Researcher: The target is arsenate reductase from Rhodobacterales: MIIYGLKTCDTCRKAAKALPGAVLRDVREAAVPQPILRAAHQQFGAALVNTRSTTWRTIPEDSRGGDPLELIAQYPAVMKRPLIDAGGTFYLGWGKDVQAALL

The starting nanobody, numbered sequentially, is: QVQLQESGGGLVQPGGSLRLSCAASGRSVSDDIMSWFRQAPGKEREFVAVAFDYRGRTFYADSVQGRFTVSRDDAKNTVYLQMNSLKPEDTAVYYCAIEDLRSSDPNNEYWGQGTQVTVSA

The two are predicted to dock like this:
Amino acid sequence: MIIYGLKTCDTCRKAAKALPGAVLRDVREAAVPQPILRAAHQQFGAALVNTRSTTWRTIPEDSRGGDPLELIAQYPAVMKRPLIDAGGTFYLGWGKDVQAALL
Amino acid sequence: QVQLQESGGGLVQPGGSLRLSCAASGRSVSDDIMSWFRQAPGKEREFVAVAFDYRGRTFYADSVQGRFTVSRDDAKNTVYLQMNSLKPEDTAVYYCAIEDLRSSDPNNEYWGQGTQVTVSA
């Protein structure tokens, strides 16, 4: 089980602590592998990206319509967190529905 | 709670320079992304420069590339914008912003009140 997020993120750390054997990977230190990111995007679509963030606003307007997977690779903080890969089944965030599925 | 206070704006002639400061208080922002935006009269707020907290990466809007430099002093909890070769089109209110990377809440941005920069002969 791999948790993609940020080591600074309180929610990501809570998820890692609650899930025995889970590894928290900081996406600014190592990008989410493109096959994983593509699979997560197929499941979550636009919900994978935080377009309200100041990081999103730093992206040139001409580039915002581009491939969201390339945008996440260049600007990791726009990916909503945590992204949890539970043996190929993906979960996004740490809400009650995710906790009910994984705990 | 983080609060941001910009300073260093003013009136300057074309070709001149200014250094803006943004002091953060309430907590350390060394782990956050710090950015500068600006808003000219009658226009939308636009991106100017960003200082990512990790690995020291910076990024600039095309209109300011090579003229502006963003830097951070994490010991002073402060981000700077050195503006050189100023042009009349740089006239705007300049805003500092942070993105709180400790939060997973999509509403994780904080803004200062802005400082006026006027480039006029």

Modeller: All structures and outcomes here are computed, so every effect on binding is a prediction rather than a measurement.

Researcher: What happens with proline 106 to aspartate and asparagine 107 to aspartate, in the binder's CDR3?

Modeller: The variant comes out far ahead in the prediction. Position 106 keeps its backbone hydrogen bond to target Asn50 and gains a salt bridge to Lys80. At 107, a hydrogen bond to target Arg52 becomes a salt bridge. Acidic side chains probably suit this basic patch, though their separate shares are unknown. Both carry forward.

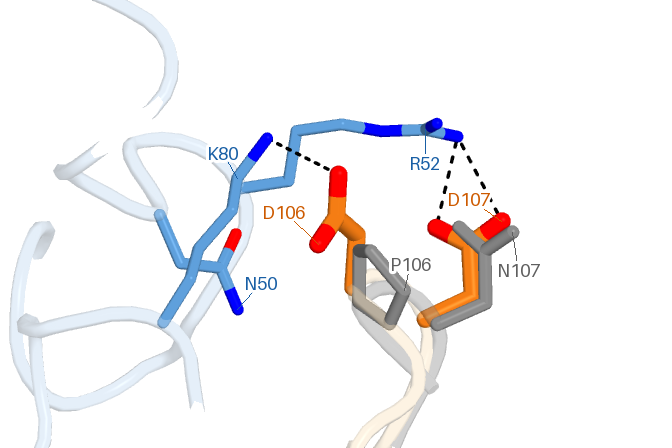
Proline 106 and asparagine 107 to aspartate, with old side chains gray, new ones orange, and target Asn50, Arg52 and Lys80 blue. Throughout, dashed lines are the polar contacts of just the one model drawn; the text goes by what most predictions agree on, which may be fewer bonds.

Researcher: And aspartate 105 to tyrosine, next door?

Modeller: It is predicted to be very harmful. Asp105 only grazes target Asn50, yet with tyrosine the model finds no reliable placement for the binder. So faint a contact doesn't explain this; the aspartate may support the loop's shape.

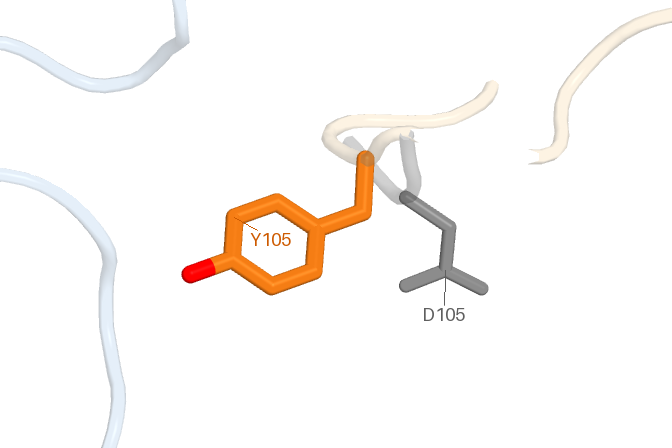
Aspartate 105 to tyrosine, with no target residue close enough to draw.

Researcher: What about tyrosine 54 to asparagine in CDR2, with serine 104 to methionine in CDR3?

Modeller: That variant is far less likely to bind, by the model, and has no dependable pose. Tyr54 has no stable contact beforehand, while Ser104 hydrogen-bonds to target Thr11 and rests against Arg81. Bulkier methionine lacks that hydroxyl, a possible cause, but the substitutions aren't separated.

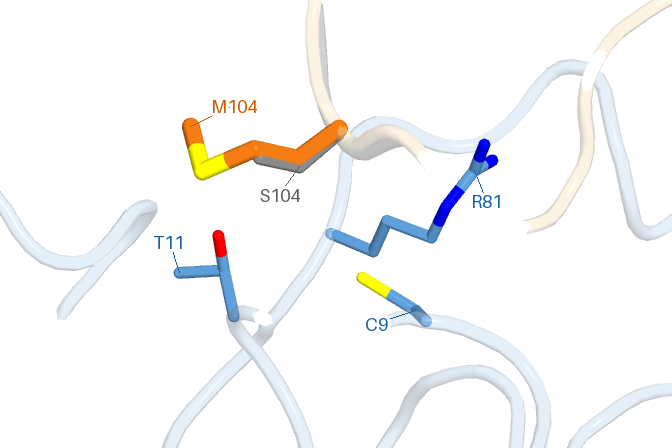
Serine 104 to methionine, near target Cys9, Thr11 and Arg81.

Researcher: Does aspartate 107 to glutamate matter?

Modeller: It is predicted to be harmless, with no clear gain. The longer side chain keeps the salt bridge to target Arg52 and adds packing against it, suggesting that charge matters more than length here. The best design so far keeps Asp107.

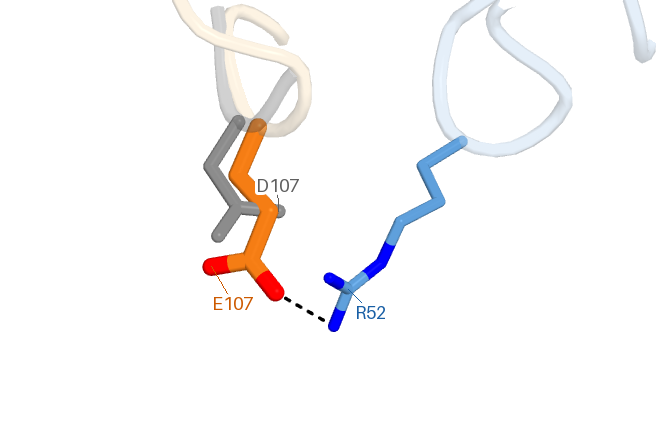
Aspartate 107 to glutamate, beside target Arg52.

Researcher: How do arginine 57 to serine and phenylalanine 59 to isoleucine fare in CDR2?

Modeller: They come out ahead in the prediction, and both are kept. Binder position 57 makes no lasting contact either way. Phe59 lies against target Pro60, whereas Ile59 just brushes Tyr75. These contacts don't account for the gain.

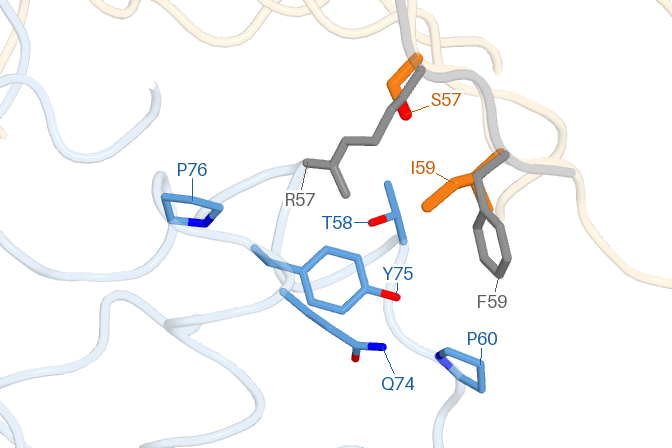
Arginine 57 to serine and phenylalanine 59 to isoleucine, near target Thr58, Pro60, Gln74, Tyr75 and Pro76.

Researcher: What does leucine 101 to phenylalanine do in CDR3?

Modeller: It is expected to hurt badly. Leu101 nestles against target Leu6, and its backbone hydrogen-bonds to Thr8. With phenylalanine, no trustworthy pose emerges, perhaps because the rigid ring doesn't fit the space leucine occupies.

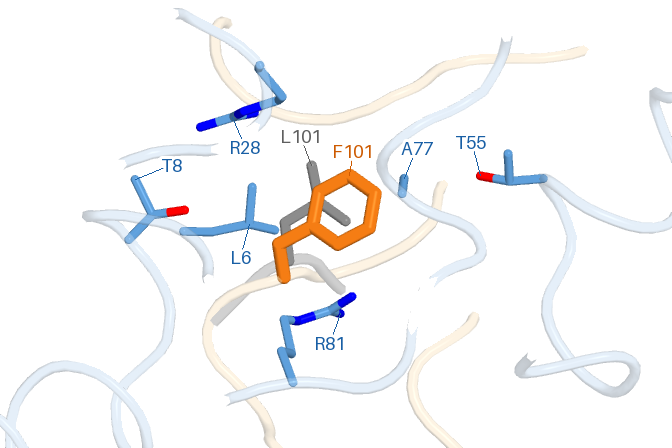
Leucine 101 to phenylalanine, among target Leu6, Thr8, Arg28 and Arg81.

Researcher: And leucine 101 to valine, with arginine 102 to lysine?

Modeller: The pair falls far behind in the prediction. Val101 still touches target Leu6 but loses the backbone hydrogen bond to Thr8. Lys102 retains arginine's backbone-to-backbone bond with target Asp10. Shorter valine may seat the loop differently, although lysine could also contribute.

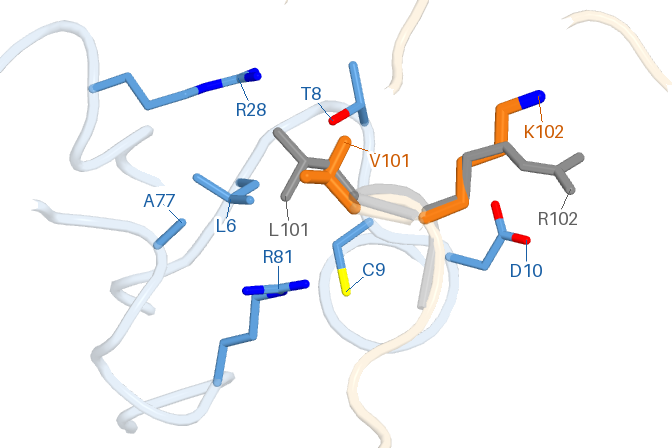
Leucine 101 to valine and arginine 102 to lysine, near target Leu6, Thr8, Cys9 and Asp10.

Researcher: What about valine 50 to asparagine in CDR2, with aspartate 106 to leucine?

Modeller: Binding becomes less likely, by the model. Val50 sits against target Thr58, which asparagine hardly reaches. Leu106 still contacts target Asn50 and Lys80, but the backbone hydrogen bond and salt bridge are gone. Binder Glu44 also comes near the like-charged target Glu61. Any of these could contribute.

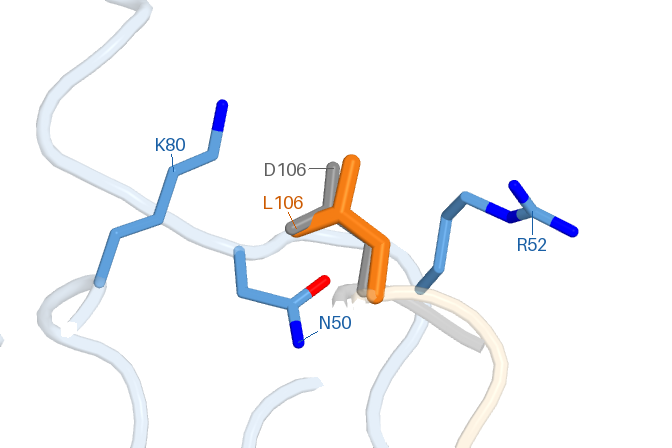
Aspartate 106 to leucine, beside target Asn50, Arg52 and Lys80.

Researcher: And aspartate 106 to glutamate?

Modeller: The prediction is essentially level. Glutamate preserves the backbone bond to target Asn50 and the salt bridge to Lys80, and also leans on Arg52. Either acid seems to serve, and Asp106 stays.

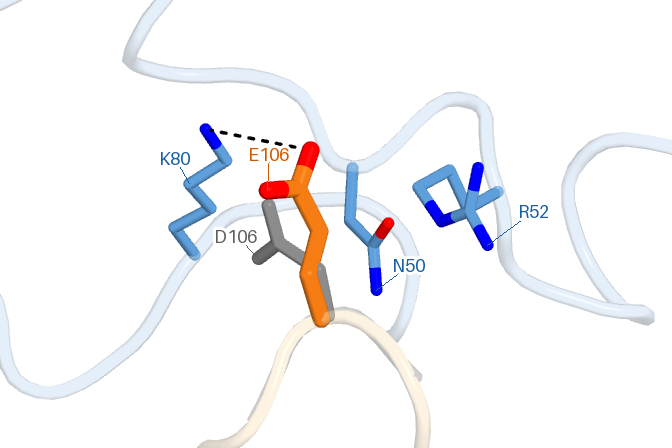
Aspartate 106 to glutamate, beside target Asn50, Arg52 and Lys80.

Researcher: How about serine 35 to phenylalanine in CDR1, with aspartate 53 to leucine in CDR2?

Modeller: Together they are predicted to be very harmful, leaving no convincing pose. Ser35 lightly touches target Thr54, where a ring might crowd the interface. Leucine cannot make Asp53's salt bridge to target Arg28. Either could be responsible.

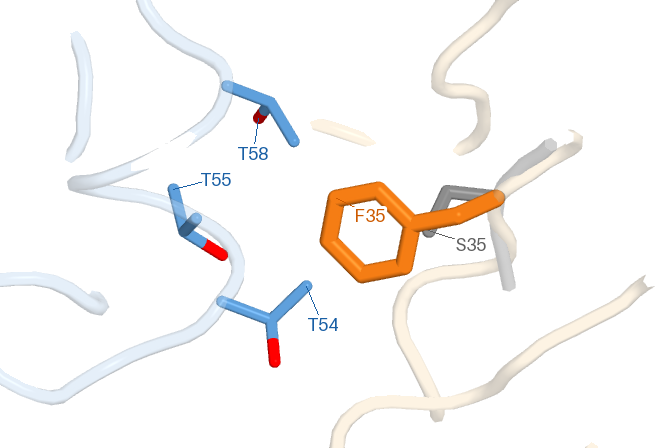
Serine 35 to phenylalanine, near target Thr54, Thr55 and Thr58.

Researcher: What comes of glutamate 109 to aspartate in CDR3?

Modeller: This substitution is expected to help, and it joins the best design so far. Both acids lie against target Thr54 and form a salt bridge with target Arg57. Elsewhere, binder Glu99 gains packing on target Ser53, and binder Asp106 on target Arg52. The shorter side chain may let the loop settle closer.

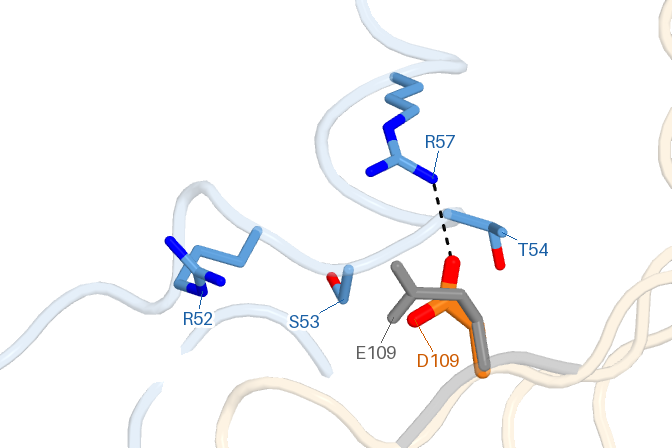
Glutamate 109 to aspartate, near target Arg52, Ser53, Thr54 and Arg57.

Researcher: And isoleucine 33 to methionine in CDR1, with aspartate 109 to serine?

Modeller: That comes out behind in the prediction. Ile33 only skims target Thr55 and Ala77, while methionine packs against Thr54 and Thr55. Ser109 hydrogen-bonds to target Thr54 but gives up the salt bridge to target Arg57. The lost charge may outweigh the new contacts, though neither substitution is isolated.

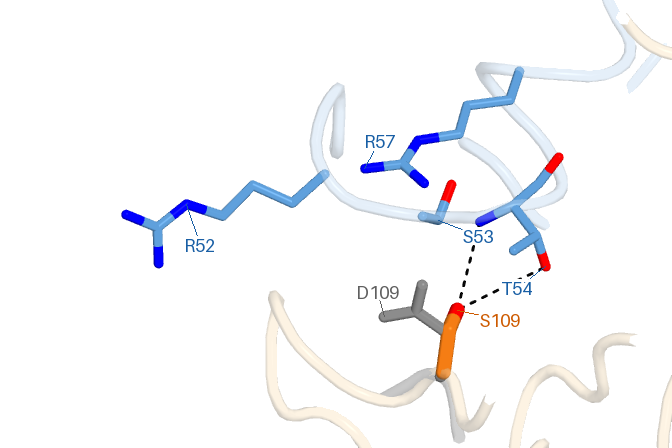
Aspartate 109 to serine, near target Arg52, Ser53, Thr54 and Arg57.

Researcher: What about arginine 102 to tyrosine, with aspartate 109 back to glutamate?

Modeller: The variant is much less likely to bind, by the model, which cannot place it with confidence. Earlier designs hold a pose with Glu109, so suspicion falls on Tyr102. Arg102 bonds to target Asp10 through the backbone, however, so that contact doesn't explain why its side chain would matter.

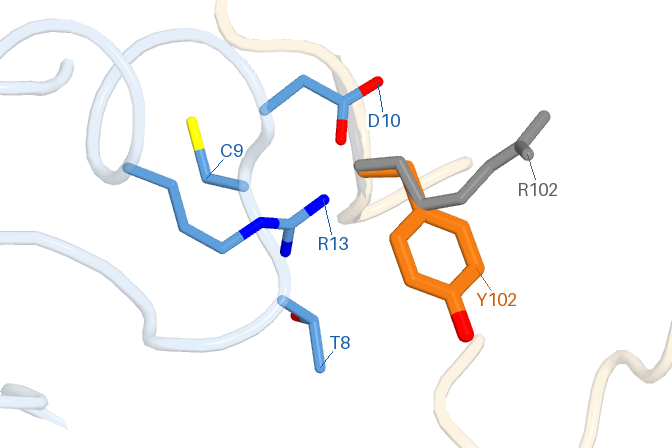
Arginine 102 to tyrosine, near target Thr8, Cys9, Asp10 and Arg13.

Researcher: How do serine 30 to lysine in CDR1 and serine 57 back to arginine fare?

Modeller: They are predicted to be helpful, and both carry forward. Position 30 has no persistent contact before or after. The binder's restored Arg57 now hydrogen-bonds to the backbone of target Gln74, which serine doesn't reach. That bond may help, but an indirect effect of Lys30 remains possible.

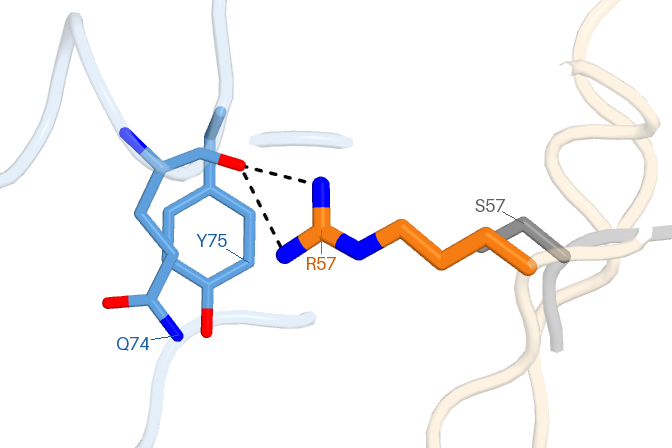
Serine 57 to arginine, near target Gln74 and Tyr75.

Researcher: And tyrosine 54 to asparagine, this time with leucine 101 to glutamate?

Modeller: The prediction puts this far behind. By now Tyr54 lies against target Arg28 and Glu29 and hydrogen-bonds to the Arg28 backbone; asparagine loses all of that. Glu101 still touches target Leu6 and gains a salt bridge to Arg81, but loses the backbone bond to Thr8. The new charge pair apparently cannot offset the combined losses.

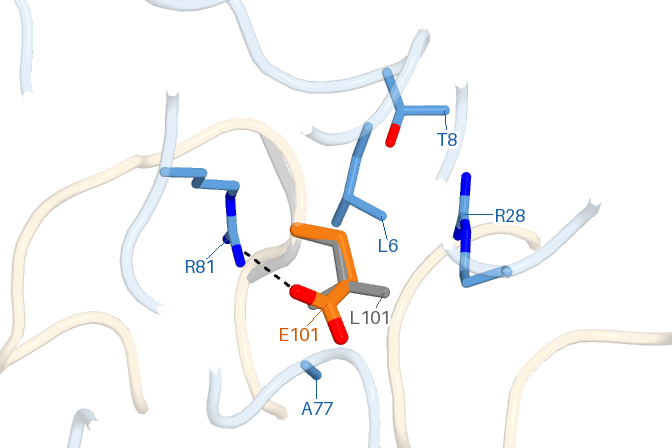
Leucine 101 to glutamate, among target Leu6, Thr8, Arg28 and Arg81.

Researcher: What about serine 35 to lysine, with aspartate 100 to glutamate in CDR3?

Modeller: They are expected to hurt severely, and no credible pose remains. Ser35 and Asp100 make only glancing contact with target Thr54 and Arg81, respectively. Both variants that enlarge position 35 lose their pose, suggesting limited room, but each includes another substitution.

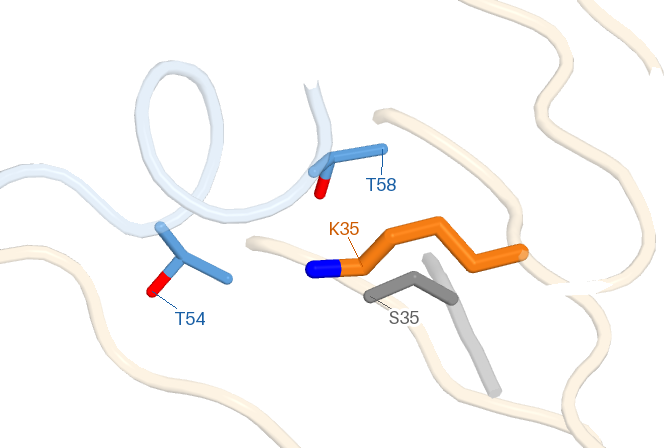
Serine 35 to lysine, near target Thr54 and Thr58.

Researcher: Which design is best overall?

Modeller: The one with Lys30, Ile59, Asp106, Asp107 and Asp109, and its original Arg57 restored. It comes out far ahead of the start in the prediction, with a confidently modelled interface: QVQLQESGGGLVQPGGSLRLSCAASGRSVKDDIMSWFRQAPGKEREFVAVAFDYRGRTIYADSVQGRFTVSRDDAKNTVYLQMNSLKPEDTAVYYCAIEDLRSSDDDNDYWGQGTQVTVSA

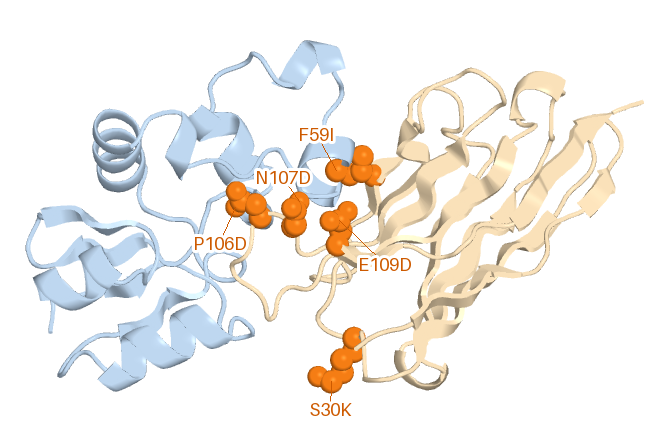
The final complex, with the target pale blue, the binder pale orange and side chains that differ from the start as orange spheres.

Researcher: What does this target want from a binder?

Modeller: The predictions favor acidic side chains facing its basic patch: either aspartate or glutamate at binder positions 106 and 107, opposite target Lys80 and Arg52. At 109 they prefer aspartate, against target Thr54, although its salt bridge to target Arg57 is absent from the final model.

They also favor keeping the CDR3 stretch that carries most of the hydrogen bonds. Binder Glu99 bonds to target Thr54 and Thr55, Leu101 fits against target Leu6, and Ser104 bonds to target Thr11. The backbone of binder positions 101 to 103 engages target Thr8, Asp10 and Arg81.

Around this, the binder's Phe37, Phe47, Val50 and Trp111 cover the target helix around Thr54 and Thr58, and its Phe52 and Ile59 meet target Tyr75. Binder Tyr54 and Arg57 reach the target backbone at Arg28 and Gln74.

The predictions argue most directly against phenylalanine at binder position 101 and tyrosine at 105. With less certainty, since the substitutions come in pairs, they discourage other replacements of Leu101, bulk at 35 or 104, tyrosine at 102, and removing the charge at 53, 106 or 109.